Designing a minibinder against the general stress protein CsbD

The target was the general stress protein CsbD from a Gammaproteobacteria bacterium, possibly a single domain of it.

Target sequence: MSSHPLTVSDWFRLKAYIQQDLAGVTEADLASCDGQREKLVTKLQEIYGITADEAEGAVAYYEQRIAMWYRSRLTGSASLKSRH

Starting minibinder, 93 residues: MSKLERELVKFFNGFDGKEVQALFEIENSNGDTWEVDLLLVKTKKDELILVVDLESPKGEVHFEIKGDANDPDALKEIKKKALSRIEEVLAAN

The predicted pose of the binder on its target:
């Protein structure tokens, strides 16, 4: 699962959240990742001088934030997806 | 005012200066149901980023629209561009 490529939708949302929270990450930094999760983890290590485990945890946090939003919408709007 | 316009107005009116999200469906003129998924954030560099994800059985379209948070017209321009591009996608499919 961790080696699975990010969806295009997840990538755009990860970029947006990262840019919202992390002032040290530029658009050029994110573009260099080519939508690849492993490159994003490496990029955060380089920028912040943190360990791979710490960078992995940061990426996972934003992935969970995305997942929790959709879970929240599906629970409150489960009929929206299931009815269509 | 179309459902798309109403949902976009509601979405942008919900922006609290940091972020807002929305998920809703629009049926295009061909009867296809498109899921519209929006995220607007302001970054620490005072950039506004609107993420747009459109999905239907016929395809997916993903794009972003950016603006300068220090520009008092940025949100209006982002909304106008979003409406135009979403309408273009719905009409083409």
């Amino acid at each position: 699962m961790s080696s699975h490529p990010l969806t295009v939708s997840d990538w755009f949302r990860l970029k947006a959240y990262i840019q919202q929270d992390l002032a040290g990450v530029t658009e050029a930094d994110l573009a260099s990742c080519d939508g690849q999760r492993e490159k994003l983890v490496t990029k955060l290590q380089e920028i912040y001088g943190i360990t791979a485990d710490e960078a992995e945890g940061a990426v996972a946090y934003y992935e969970q934030r995305i997942a929790m939003w959709y879970r929240s919408r599906l629970t409150g709007s489960a009929s929206l997806k299931s009815r269509h | 005012m179309s459902k798309l316009e109403r949902e976009l107005v509601k979405f942008f009116n919900g922006f609290d200066g940091k972020e807002v999200q929305a998920l809703f469906e629009i049926e295009n003129s061909n009867g296809d149901t498109w899921e519209v998924d929006l995220l607007l954030v302001k970054t620490k560099k005072d950039e506004l980023i609107l993420v747009v994800d459109l999905e239907s059985p016929k395809g997916e379209v993903h794009f972003e629209i950016k603006g300068d948070a220090n520009d008092p017209d940025a949100l209006k321009e982002i909304k106008k561009k979003a409406l135009s591009r979403i309408e273009e996608v719905l009409a083409a499919n």

The site lay mainly on target helices, from Val8 to Asp21 and from Arg65 to Arg73, and the binder faced it with four strands. Every structure and outcome here was predicted, and none was measured. Each variant was made from, and compared with, the best design so far, called the reference. All replacements were in the binder.

1. The pair p.Glu47Pro and p.Lys66Ala caused a large predicted loss, leaving no reliable model of the complex. Glu47 had only grazed target Gln19, while Lys66 had formed a salt bridge with target Glu27. Either losing that bridge or putting proline in a strand could have been responsible.

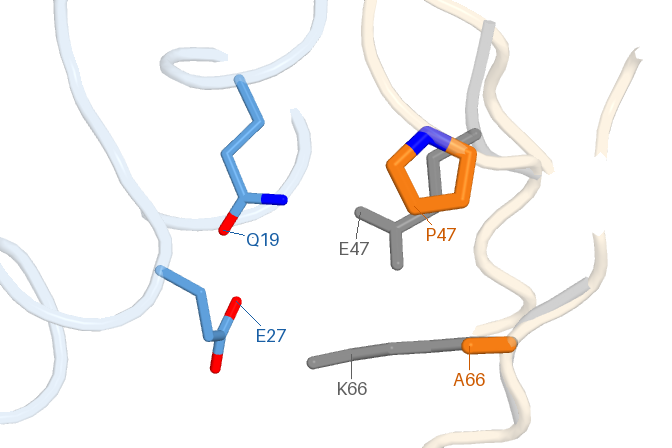
Replacements p.Glu47Pro and p.Lys66Ala overlaid on the earlier pose near target Gln19 and Glu27, with old side chains gray, new ones orange and target residues blue. Here and below, any dashes link polar atoms that lie close in one sampled model; the text counts only contacts that most of the models share.

2. With p.Gln21Glu, predicted binding was reduced. This first-strand position kept its hydrogen bond to target Tyr17 and packing on Trp69, and added a salt bridge to Arg13. However, binder Asp53 lost its own bridge to that arginine, and binder Asp37 its hydrogen bond to target Tyr70, perhaps outweighing the addition.

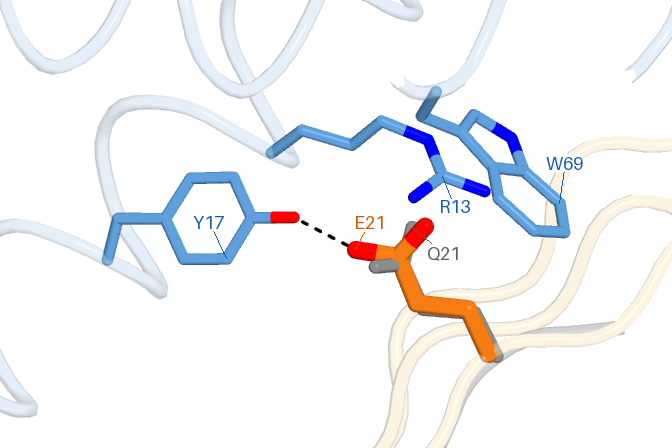
Replacement p.Gln21Glu with target Arg13, Tyr17 and Trp69.

3. The loop replacement p.Lys44Glu came out behind in the prediction. Lysine had packed on target Asp21 and Ala23 and shared a backbone hydrogen bond with Gln19. Glutamate only skimmed these residues, possibly because it was shorter and repelled by the aspartate.

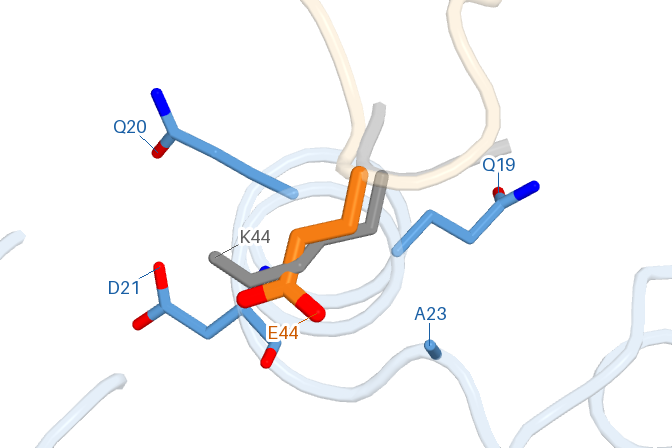
Replacement p.Lys44Glu with target Gln19, Gln20, Asp21 and Ala23.

4. Together, p.Lys18Gly, p.Gln21Glu and p.Leu23Tyr came out ahead in the prediction and gave the new reference. Loop position 18 lost its backbone hydrogen bond to target Gln20. Glu21 bridged to target Arg13, and Tyr23 packed on target Trp69 and Arg73, where leucine had made little contact. Binder residues 19, 21 and 23 also formed backbone hydrogen bonds with target Arg83, Lys81 and Ser79, respectively. This strand pairing may have offset bonds lost by binder Asp37 and Asp53. Glu21 alone had been unfavorable, so the gain depended on one or both accompanying replacements.

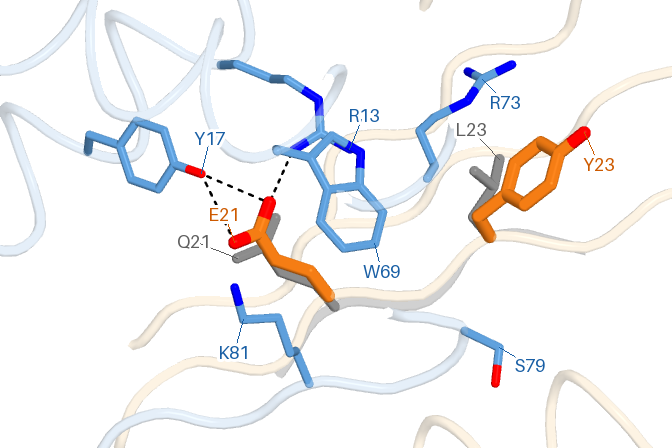
Replacements p.Gln21Glu and p.Leu23Tyr with target Arg13, Tyr17, Trp69, Arg73, Ser79 and Lys81.

5. Replacement p.Lys44Pro was predicted to be severely damaging, and no dependable pose emerged. Lysine's packing on target Asp21 and Ala23, also weakened by glutamate, probably mattered, and proline may additionally have distorted the loop.

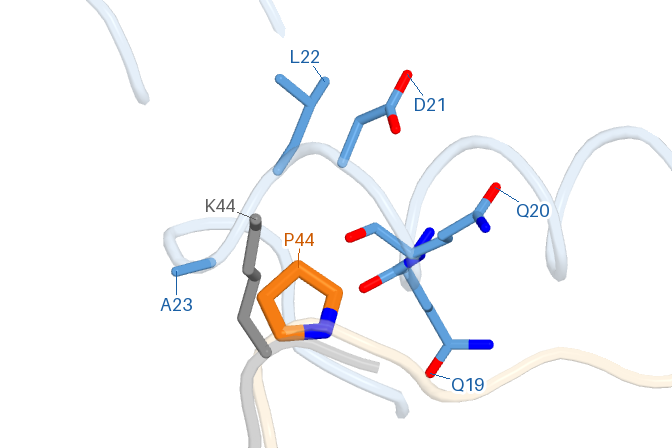
Replacement p.Lys44Pro overlaid on the earlier pose near target residues Gln19 to Ala23.

6. Predicted binding was improved by p.Asp53Ser, which was carried forward. In the third strand, aspartate had packed on target Ser9 and bridged to Arg13. Serine instead hydrogen-bonded to Ser9, while binder Asp37 regained its bridge to target Arg13 and packed on Trp69. Removing one acid may have eased competition for the arginine.

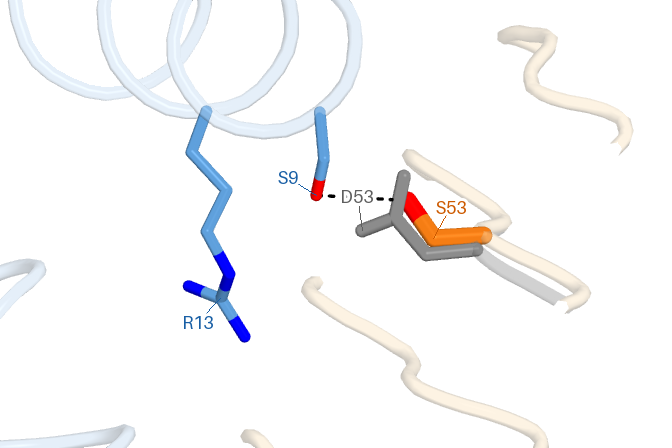
Replacement p.Asp53Ser with target Ser9 and Arg13.

7. A large predicted loss followed p.Asp37Trp in the second strand. Aspartate had formed salt bridges with target Arg13 and Arg73 and a hydrogen bond with Trp69. Tryptophan packed on target Trp69, Tyr70 and Arg73, but aromatic contact apparently could not replace a negative charge between two arginines.

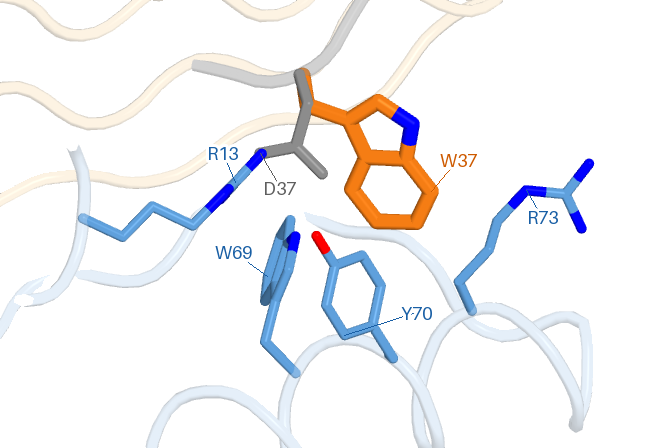
Replacement p.Asp37Trp with target Arg13, Trp69, Tyr70 and Arg73.

8. The variant p.Glu21Arg fell far behind in the prediction. Arginine retained the contacts with target Tyr17 and Trp69 but lost the Arg13 salt bridge and the backbone pairing with Lys81. A positive charge probably suited this arginine-rich surface poorly.

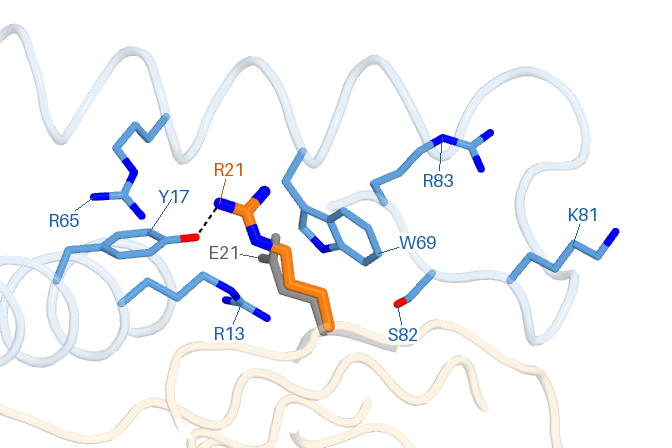
Replacement p.Glu21Arg with target Arg13, Tyr17, Trp69 and Lys81 among the surrounding residues.

9. Combining p.Glu21Ile and p.Asp37Arg sharply reduced predicted binding, and the binder could not be placed with confidence. Both acids that had bridged to target Arg13 were gone, and one had become a potentially repulsive base. Their separate effects remained unknown.

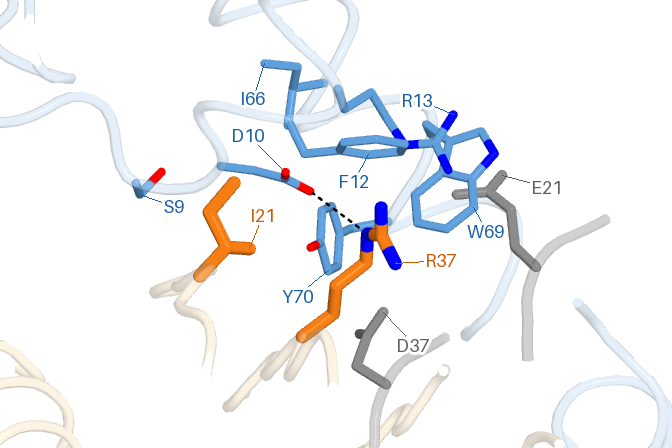
Replacements p.Glu21Ile and p.Asp37Arg with target Phe12, Arg13, Trp69 and Tyr70 among the surrounding residues.

10. The loop replacement p.Asp16Trp was predicted to be tolerated, without displacing the reference. Tryptophan packed on target His84, which aspartate had contacted only lightly. Extra contact with the target's terminal residue seemed to add little.

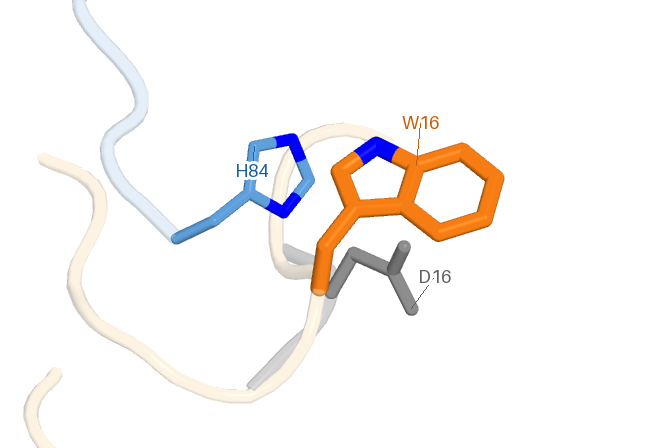
Replacement p.Asp16Trp with target His84.

11. The pair p.Glu55Lys and p.His62Asn gave a predicted gain and became the reference. In the third strand, Lys55 hydrogen-bonded to target Ser9, which glutamate had only brushed, while binder Ser53 lost that bond. In the fourth, Asn62 packed on target Val8, Ser9 and Phe12, as histidine had. These similar contacts did not explain the gain, and neither replacement was tested alone.

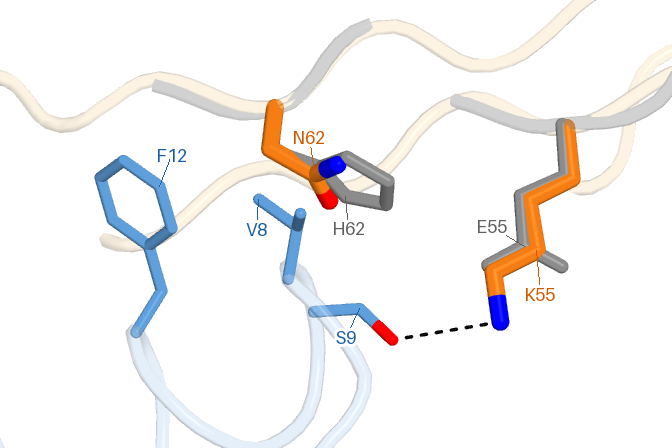
Replacements p.Glu55Lys and p.His62Asn with target Val8, Ser9 and Phe12.

12. Predicted binding was essentially unchanged by p.Glu47Lys, so the reference stayed. The third-strand glutamate had sat near the like charge of target Glu27, whereas lysine found no lasting partner. Binder Lys44 regained its backbone bond to target Gln19, and binder Lys55 lost its bond to target Ser9. Relieving the apparent repulsion brought no net benefit.

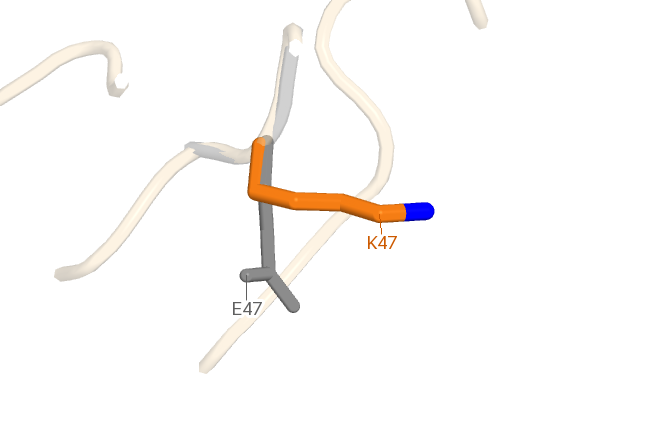
Replacement p.Glu47Lys, with no target residue near enough to draw.

13. In the binder's second helix, p.Lys76Ser was neutral in the prediction and was not retained. Neither side chain made persistent contact with the target.

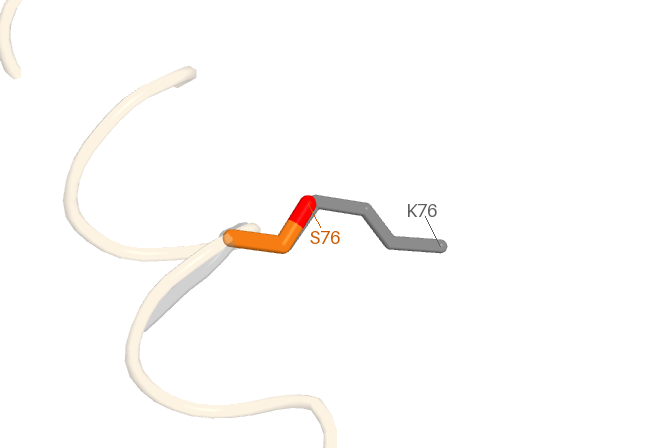
Replacement p.Lys76Ser, with no target residue within drawing range.

14. Replacement p.Val41Glu was predicted to be highly damaging and yielded no trustworthy pose. The second-strand valine had packed on target Ala16 and Gln20. A longer, charged side chain was probably hard to bury against that helix.

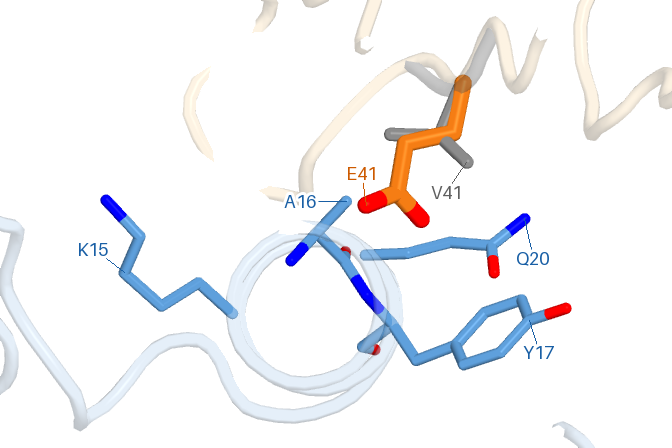
Replacement p.Val41Glu overlaid on the earlier pose near target Lys15, Ala16, Tyr17 and Gln20.

15. With p.Glu19Gln, the variant came out level in the prediction, and the reference stood. This first-strand position exchanged salt bridges to target Arg65 and Arg83 for hydrogen bonds and kept its backbone pairing with Arg83. Its charge appeared dispensable.

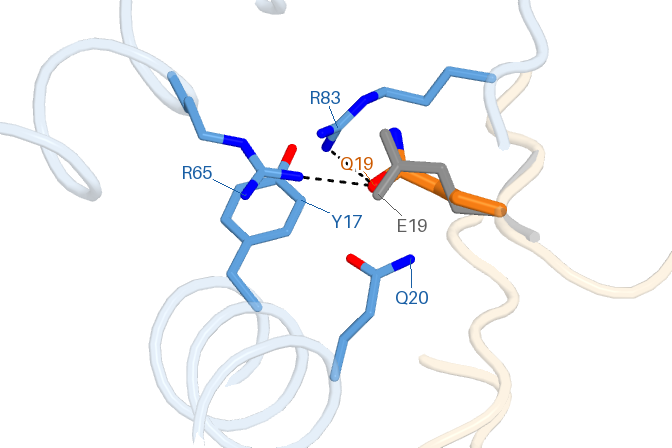
Replacement p.Glu19Gln with target Tyr17, Gln20, Arg65 and Arg83.

16. Replacement p.Glu19Ile was predicted to be tolerated but was not adopted. Isoleucine gave up the salt bridges and packed on target Tyr17, Gln20 and Arg83. All three side chains tried here preserved the backbone pairing with target Arg83, suggesting that it mattered more than their chemistry.

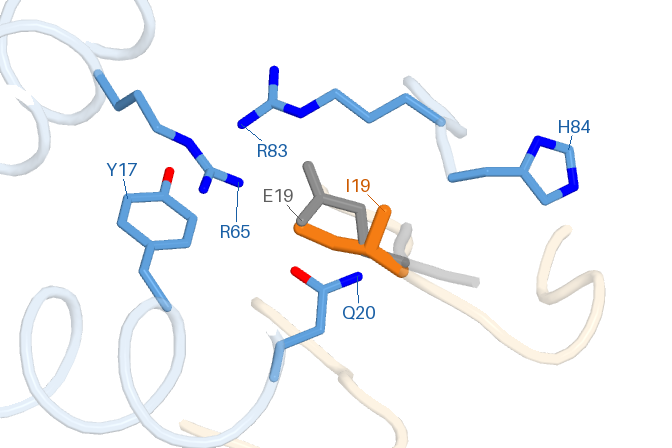
Replacement p.Glu19Ile with target Tyr17, Gln20, Arg65, Arg83 and His84.

The best design was variant 11, carrying p.Lys18Gly, p.Gln21Glu, p.Leu23Tyr, p.Asp53Ser, p.Glu55Lys and p.His62Asn. It came out far ahead of the start in the prediction, with a confidently modelled interface.

Final sequence: MSKLERELVKFFNGFDGGEVEAYFEIENSNGDTWEVDLLLVKTKKDELILVVSLKSPKGEVNFEIKGDANDPDALKEIKKKALSRIEEVLAAN

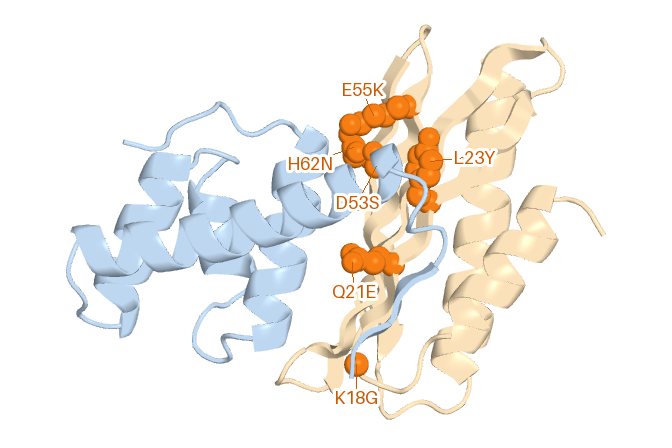
The whole final complex, with the target pale blue, the binder pale orange and side chains differing from the start as orange spheres.

Overall, the predictions favored an acid at binder position 37, between target Arg13 and Arg73, and small, neutral serine over aspartate at 53. They favored Glu21 in the company of Gly18 and Tyr23, with the first strand paired along target Ser79 to Arg83. Compact, nonpolar Val41 suited target Ala16 and Gln20, and long, basic Lys44 suited target Asp21 and Ala23. Lys55 and Asn62 were favored as a pair, while positions 16, 19, 47 and 76 accepted quite different side chains. The choices to avoid were tryptophan at 37, arginine at 21, glutamate at 41, glutamate or proline at 44, and the pairs Ile21 with Arg37 and Pro47 with Ala66.